Shaping a nanobody against a RelE/StbE family toxin

How does a binder hold a greasy helical surface and a polar strand edge at once? The helix offers mostly nonpolar side chains, while the strand presents backbone groups for hydrogen bonding, with acidic residues close by. That is the problem posed by this site on our target, a type II toxin-antitoxin mRNA interferase toxin of the RelE/StbE family from Candidatus Uhrbacteria.

The target sequence, possibly one domain of the protein: MDIVYQPMFLRRLKALTPTVQATVIAKVLLFADLKNHQTLGVHKLHGRLKDRYGFSVTPSIRIVFCYTTTKPREAHLLTVGPHDVYDT

The starting nanobody: QVQLVESGGGLVQAGGSLRLSCAASGYTNSIEIMGWFRQAPGKEREGVAAMYWDDDKPLYADSVKGRFTISRDKGKNTVYLQMDSLKPEDTATYYCAALTKKRRGKIRVQWGQGTQVTVSS

Structure prediction before any mutation:
């Protein structure tokens, strides 16, 4: 599956501590294979984020992404960080 | 496309050492990150170590800090994992992975076929 880094995702990734960065990178590499999405806990978000998806990297750090309408479909990584990333 | 081939796995007693190698071929100038993952039977694949290809700064999982060292040789397009003070819990198939960057911020991930590491007590 094609993945696209959004600029906000990269900025927030680089601002994380090295240990958390390692975990996020590992989860992104697994995420690139659709077979891992269930194990990663990928789920649809609701409310203000209804057309978006997310999964936890650590108990406190989450990734938010969306799918494109193009064919083939791409996943765009929108942001990463603490609980409040779901509020943006 | 990038192809990855791991080598260096084997059987070793606890406290021993192994050095894994992962050779990259193909469009290797697109590589941004290389890393090592492992998967024990019945467990999920987990990250072990990674590094940005141009930044020579390693990243490690907590479980291997101080025991494992990731390094690279850019001239050979090869990443290494030096594994010291091995424990039976380190027994797994070890996979190399590369994150490559394409145009417009697109990224792809390539995986190696894996090499078995078995640490006996």
């Amino acid at each position: 599956m094609d993945i696209v880094y959004q600029p906000m995702f990269l900025r927030r990734l680089k601002a994380l501590t090295p240990t958390v960065q390692a975990t996020v990178i590992a989860k992104v590499l697994l995420f690139a294979d659709l077979k891992n999405h269930q194990t990663l806990g990928v789920h649809k978000l609701h409310g203000r984020l209804k057309d978006r998806y997310g999964f936890s990297v650590t108990p406190s750090i989450r990734i938010v992404f969306c799918y494109t309408t193009t064919k083939p479909r791409e996943a765009h990584l929108l942001t990463v960080g603490p609980h409040d990333v779901y509020d943006t | 496309q990038v192809q990855l081939v791991e080598s260096g796995g084997g059987l070793v007693q606890a406290g021993g050492s192994l050095r894994l190698s992962c050779a990259a071929s193909g469009y290797t100038n697109s590589i941004e990150i290389m890393g090592w993952f492992r998967q024990a039977p019945g467990k999920e694949r987990e990250g072990v170590a990674a590094m940005y290809w141009d930044d020579d700064k390693p990243l490690y999982a907590d479980s291997v800090k101080g025991r494992f060292t990731i390094s690279r040789d850019k001239g050979k397009n090869t990443v290494y994992l030096q594994m010291d003070s091995l424990k039976p819990e380190d027994t797994a198939t070890y996979y190399c992975a590369a994150l490559t960057k394409k145009r417009r911020g697109k990224i792809r991930v390539q995986w190696g076929q894996g090499t078995q590491v078995t640490v006996s007590s």

Every structure and outcome here comes from computation, not from measurement. Numbering runs sequentially along each chain and follows no antibody scheme. Each mutant is made from, and compared with, the best design so far, called the reference.

At the outset, the binder's CDR3 loop pairs with the target's strand at Ile3 and Tyr5. The binder's framework residues Phe37, Arg45 and Trp111 cover the helix around target Leu29 and Leu30.

1. Any binding benefit from Leu99Tyr? Prediction: none, it is a liability. Leu99, in CDR3, rests against target Leu29. Tyrosine keeps that contact and reaches target Ile25, hydrogen bonding to its backbone. But the framework's Glu44 and Arg45 let go of target Thr39 and Leu30, suggesting that the ring fits at the framework's expense. The starting design remains the reference.

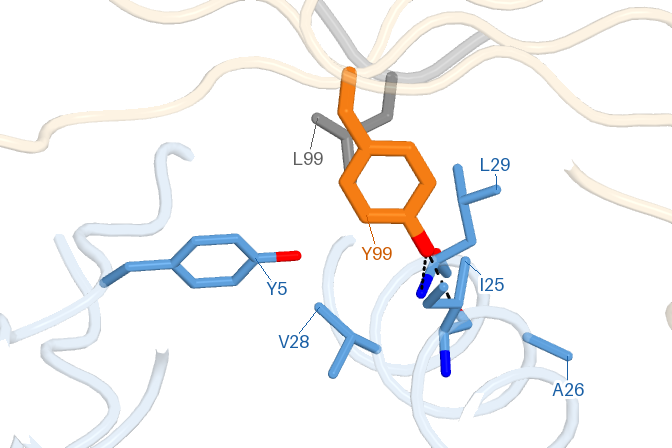
Leu99Tyr, with the old side chain gray, the new one orange, and target Tyr5, Ile25, Ala26, Val28 and Leu29 blue. Throughout, dashed lines are the polar contacts of just the one model drawn; a bond that most other predictions lack is treated as absent in the text.

2. What is your call on Gly105Asn + Arg108Lys: keep, cut or indifferent? Prediction: keep; binding improves. Both sit in CDR3, along the target's strand. Asn105 retains glycine's backbone hydrogen bond with target Tyr5 and adds packing against that residue. Lys108 preserves the salt bridge to target Asp2 without arginine's packing. The added Tyr5 contact may explain the gain, though neither mutation is tested alone. This mutant becomes the reference.

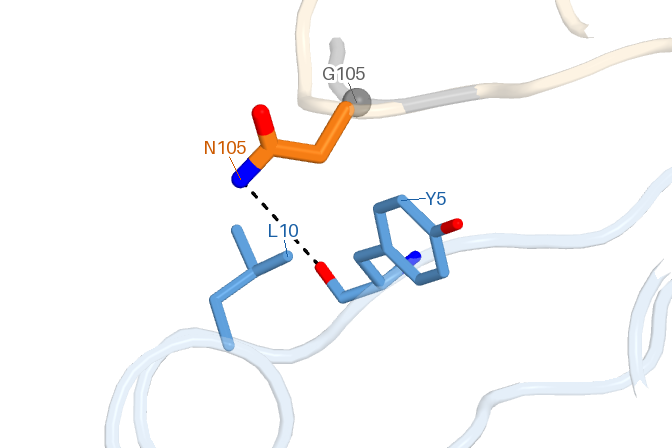
Gly105Asn beside target Tyr5 and Leu10.

3. In which direction, if any, does Leu59Phe move binding? Prediction: steeply downward. Leu59, in CDR2, lies against target Pro18 and Ala22, and phenylalanine holds only Ala22. Elsewhere, binder Tyr52 loses target Lys14, and binder Trp111 comes off target Leu29 and Leu30. The ring may disturb how the nanobody sits along the helix. We keep Leu59.

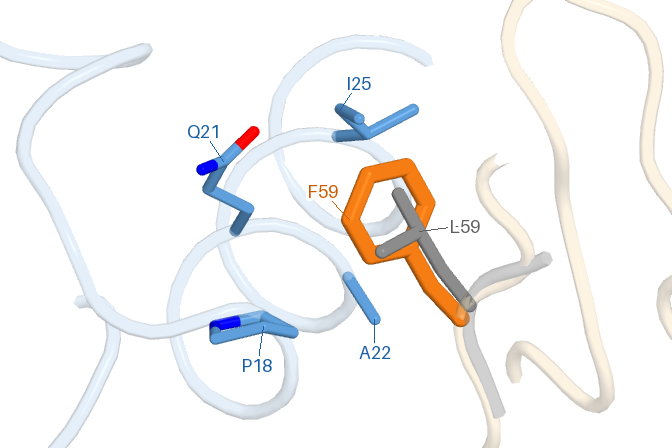
Leu59Phe with target Pro18, Gln21, Ala22 and Ile25.

4. Would Ala50Ser + Leu59Tyr be a step backward? Prediction: no, more like standing still. Position 50, in CDR2, makes no lasting target contact as either residue. Tyr59, like phenylalanine, keeps target Ala22 and loses Pro18, and binder Tyr52 again leaves target Lys14. This time, however, the binder's Trp111 holds on. A ring at 59 can therefore be tolerated, though we cannot tell whether its hydroxyl or Ser50 makes the difference. Neither mutation is carried forward.

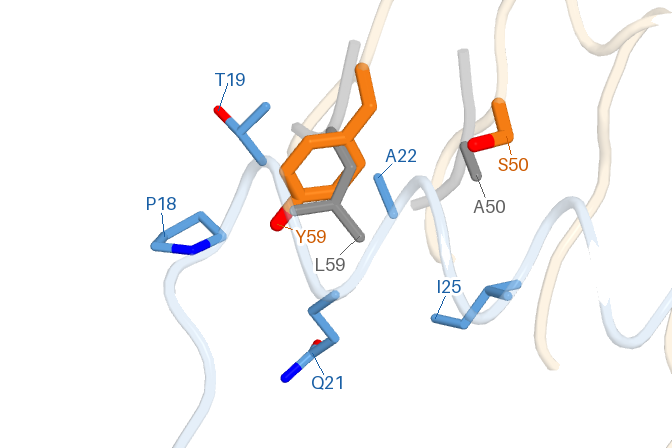
Ala50Ser + Leu59Tyr with target Pro18, Thr19, Gln21, Ala22 and Ile25.

5. Can you tell me how binding shifts, if at all, with Ile33Leu + Asn105Thr? Prediction: it shifts downward. In CDR1, Leu33 meets target Ile25 as isoleucine does. Thr105 keeps the backbone bond to target Tyr5 but gives up the packing. Binder Asp62 gains target Thr19, yet binder Phe37 and Trp111 lose target Leu30, and binder Val109 loses target Ala32. Thinner nonpolar contact is a plausible cause, and either mutation could be responsible. The reference stands.

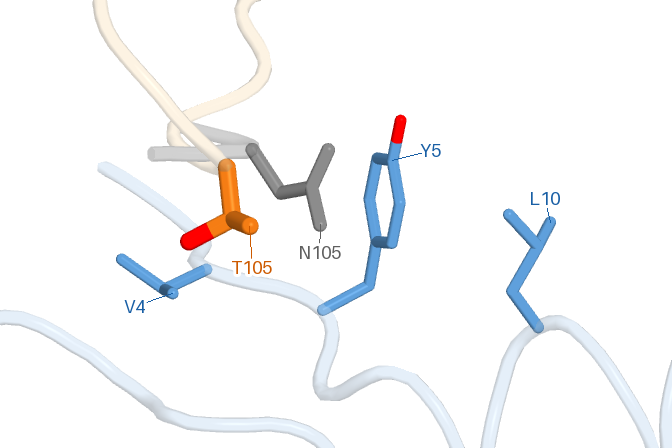
Asn105Thr near target Val4, Tyr5 and Leu10.

6. Does Leu99Met + Val109Leu bring any binding benefit? Prediction: none, the pair is a handicap. These CDR3 positions keep their partners, target Leu29 for both and target Ala32 for 109, and binder Glu32 gains a hydrogen bond to target Tyr5. However, binder Phe37 and Trp111 slip off target Leu30. Perhaps the longer side chains prop the framework away from the helix. We drop both mutations.

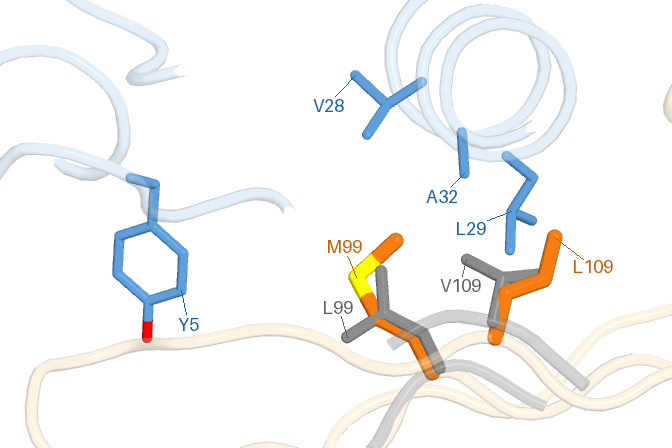
Leu99Met + Val109Leu with target Tyr5, Val28, Leu29 and Ala32.

7. Keep, cut or indifferent: what do you say to Ile107Val + Lys108Arg? Prediction: indifferent; binding is flat. In CDR3, Val107 reproduces isoleucine's backbone bond with target Ile3 and its packing against target Ile3 and Tyr5. Arg108, like lysine, pairs with target Asp2. Binder Lys102 gains a salt bridge to that aspartate as binder Lys106 loses one, which looks like an even trade. The reference is unchanged.

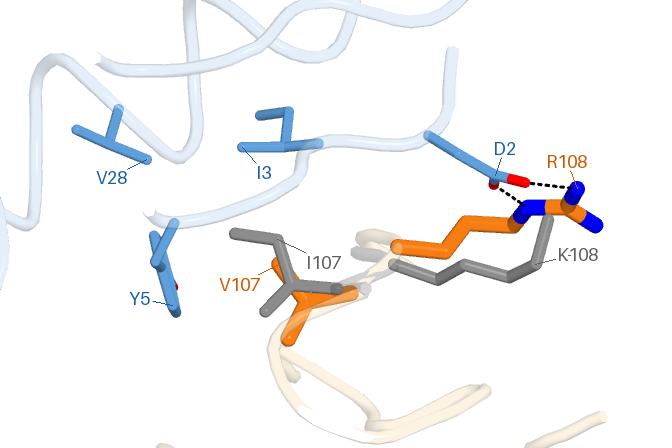
Ile107Val + Lys108Arg with target Asp2, Ile3, Tyr5 and Val28.

8. Which way, if either, does binding go with Tyr52His + Asn105Thr? Prediction: sharply downward. In the reference, CDR2's Tyr52 lies against target Lys14 and Ile25 and hydrogen bonds to target Gln21, while binder Asn105 engages target Tyr5. The mutant cannot be placed reliably on the toxin, so there are no new contacts to interpret. Histidine may be too short and polar to replace tyrosine, but its effect cannot be separated from threonine's. Both are discarded.

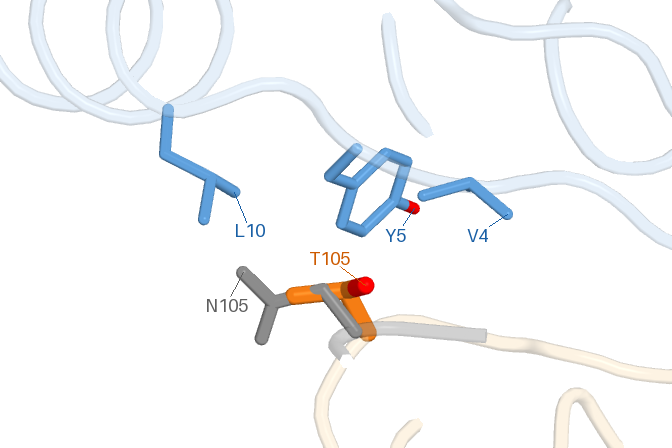
Asn105Thr shown with target Val4, Tyr5 and Leu10.

9. Would Ile33Lys + Lys108Val set this binder back? Prediction: yes, binding worsens greatly. Again, no trustworthy arrangement of the complex emerges. Lysine puts a charge where Ile33 meets the target's nonpolar Ile25, and valine removes the charge that pairs with target Asp2. Either mismatch could matter, but that is inference from the old contacts alone. We stay with the reference.

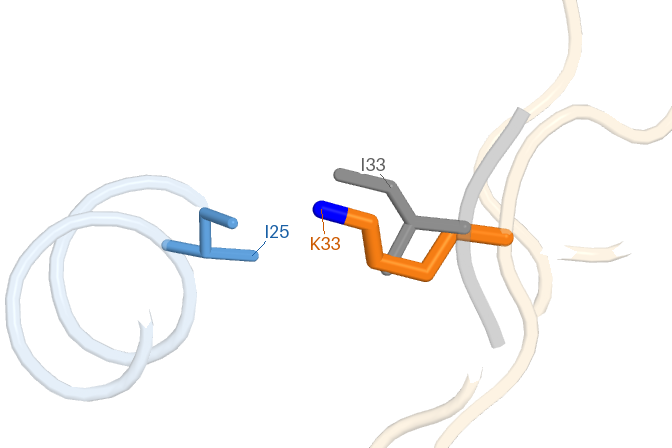
Ile33Lys beside target Ile25.

10. Is there any binding benefit in Leu99Gln? Prediction: no benefit, no harm. Glutamine maintains leucine's contact with target Leu29, and also touches and hydrogen bonds to target Tyr5. In exchange, binder Tyr52 loses target Lys14 and binder Trp111 loses target Leu29. A polar side chain seems acceptable here, possibly because it finds a partner. Leu99 stays in the reference.

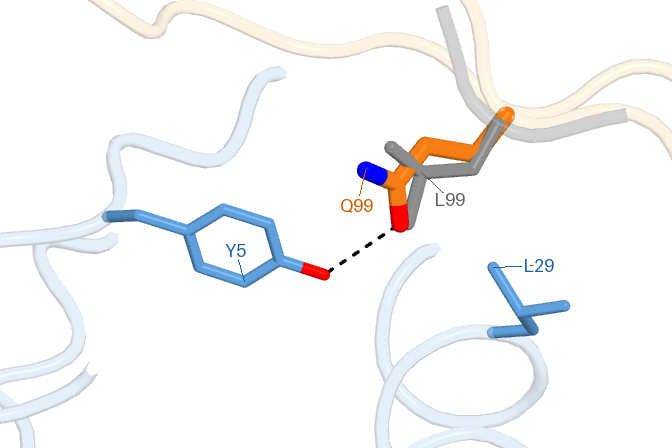
Leu99Gln with target Tyr5 and Leu29.

11. Your call on Leu99Ala: keep, cut or indifferent? Prediction: keep; binding strengthens. Alanine only grazes target Leu29, so its own packing does not explain the gain. Binder Glu32 now hydrogen bonds to target Tyr5, and binder Lys102 replaces Lys108 in pairing with target Asp2. Meanwhile, binder Tyr52 loses its bond to target Gln21, and binder Trp111 leaves target Leu29. A small residue may give the surrounding loops room to settle. This mutant is the new reference.

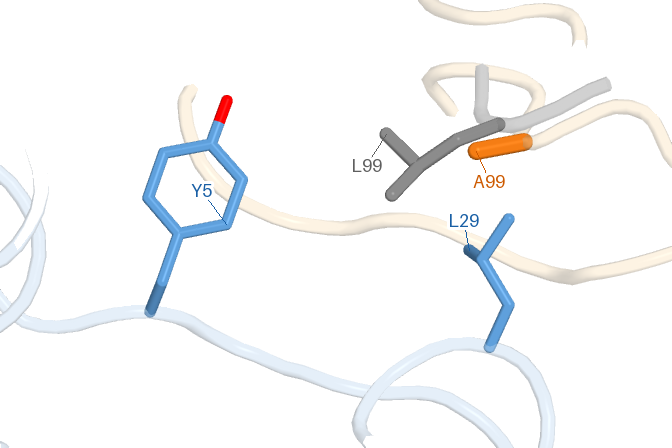
Leu99Ala with target Tyr5 and Leu29.

12. With Ala99 in place, in which direction, if any, does Ile107Val + Lys108Arg move binding? Prediction: upward; binding improves. In this reference, Lys108 hardly reaches target Asp2, and arginine restores the salt bridge. Val107 keeps the backbone bond to target Ile3 while its packing moves from that residue to target Tyr5. The same pair is neutral in mutant 7, perhaps because position 108 there has no missing salt bridge to repair. Both mutations enter the reference, with their separate shares unknown.

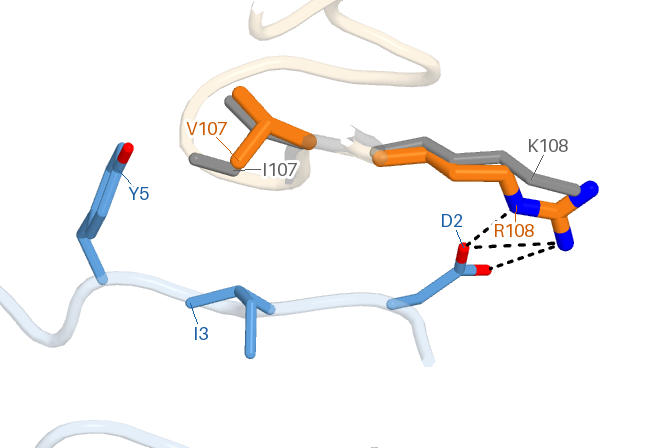
Ile107Val + Lys108Arg beside target Asp2, Ile3 and Tyr5.

13. Is Lys57Arg + Ala99Phe a step backward? Prediction: yes, a long one. Lys57, in CDR2, has no regular target partner, whereas Arg57 approaches the like charge of target Lys14. Phe99 presses against target Val28 and Leu29, and binder Tyr52 recovers target Lys14 and Gln21. But binder Phe37, Arg45 and Trp111 all lose target Leu30. Charge repulsion, wedging by the ring, or both could be at work. Neither mutation is kept.

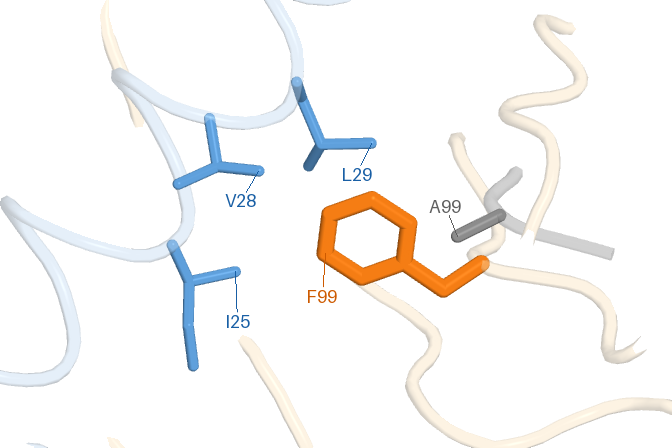
Ala99Phe with target Ile25, Val28 and Leu29.

14. How does binding shift, if at all, with Val109Ala? Prediction: it shifts downward. Val109 sits snugly against target Leu29 and Ala32, and alanine merely brushes them. Binder Trp111 regains target Leu29, apparently without making up the loss. This nonpolar patch seems to need valine's extra methyl groups, and Val109 stays.

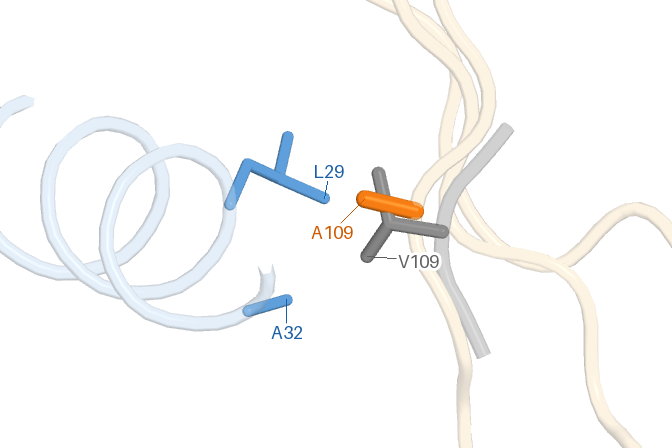
Val109Ala beside target Leu29 and Ala32.

15. Any gain in binding from Ala99Trp? Prediction: none, it is a liability. Where alanine makes little contact, tryptophan spreads across target Tyr5, Val28 and Leu29, and binder Tyr52 regains target Lys14 and Gln21. Yet binder Arg45 loses target Leu30, as it does with tyrosine or phenylalanine at 99. Rings here appear to win local contact by unseating part of the framework. We retain Ala99.

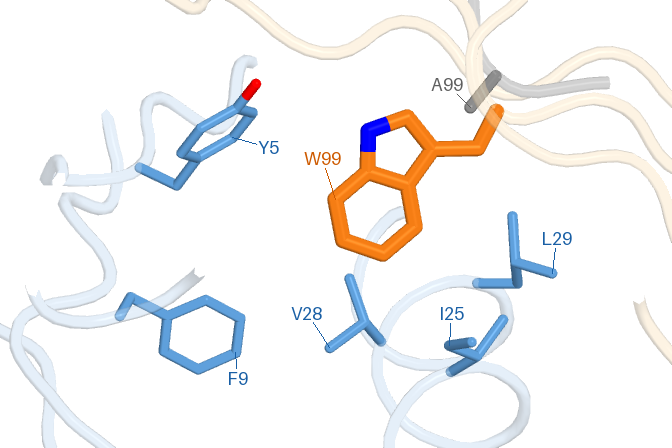
Ala99Trp with target Tyr5, Phe9, Ile25, Val28 and Leu29.

16. What about Lys57Arg alone: keep, cut or indifferent? Prediction: indifferent; binding is level. Neither lysine nor arginine makes a persistent target contact. This points to Phe99, alone or in combination with Arg57, as the likely source of the large loss in mutant 13. The reference keeps Lys57.

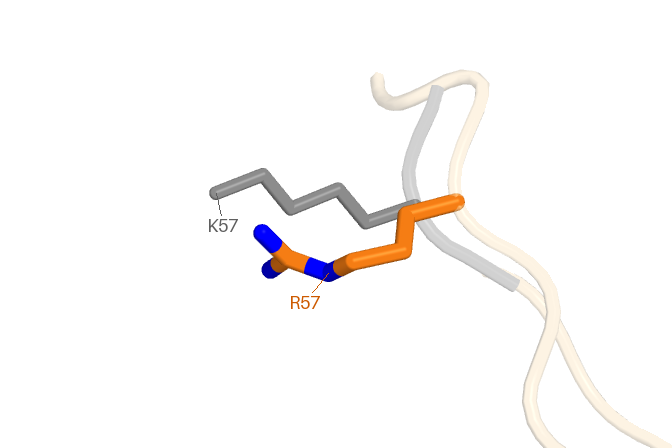
Lys57Arg, with no target residue near enough to be drawn.

The best design overall is mutant 12, which carries Leu99Ala + Gly105Asn + Ile107Val, with position 108 back at its original arginine. Its interface is modelled with confidence, and it is predicted to bind far better than the starting nanobody.

Its sequence: QVQLVESGGGLVQAGGSLRLSCAASGYTNSIEIMGWFRQAPGKEREGVAAMYWDDDKPLYADSVKGRFTISRDKGKNTVYLQMDSLKPEDTATYYCAAATKKRRNKVRVQWGQGTQVTVSS

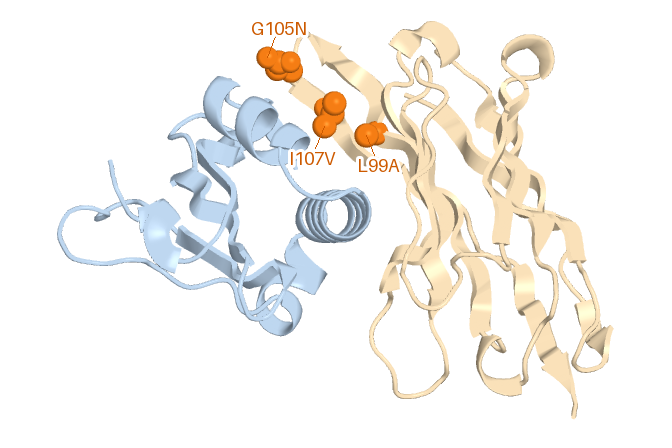
The final complex, with the target pale blue, the binder pale orange, and side chains that differ from the start as orange spheres.

So what does this target want? Along its strand, the predictions favor backbone pairing through binder positions 105 and 107, with asparagine and valine there lying against target Tyr5. They also favor basic CDR3 side chains near the acids: binder Lys102 and Arg108 for target Asp2, and binder Lys106 for target Glu74.

On the helix, the favored design supplies nonpolar cover. Binder Ile33 and Tyr52 meet target Ile25, binder Leu59 meets target Ala22, and binder Val109 meets target Leu29 and Ala32. The framework's Phe37, Arg45 and Trp111 hold target Leu30, where lost contact repeatedly accompanies weaker predicted binding. At binder position 99, alanine does best among the residues tried.

The predictions argue against a ring at 99, phenylalanine at 59 and alanine at 109. Less certainly, since they come only in pairs, they disfavor a charge at 33, histidine at 52, threonine at 105 and a nonpolar residue at 108. Judge each new contact by what it costs the rest of the interface, and remember that mutations predicted to be neutral can help once another position has changed.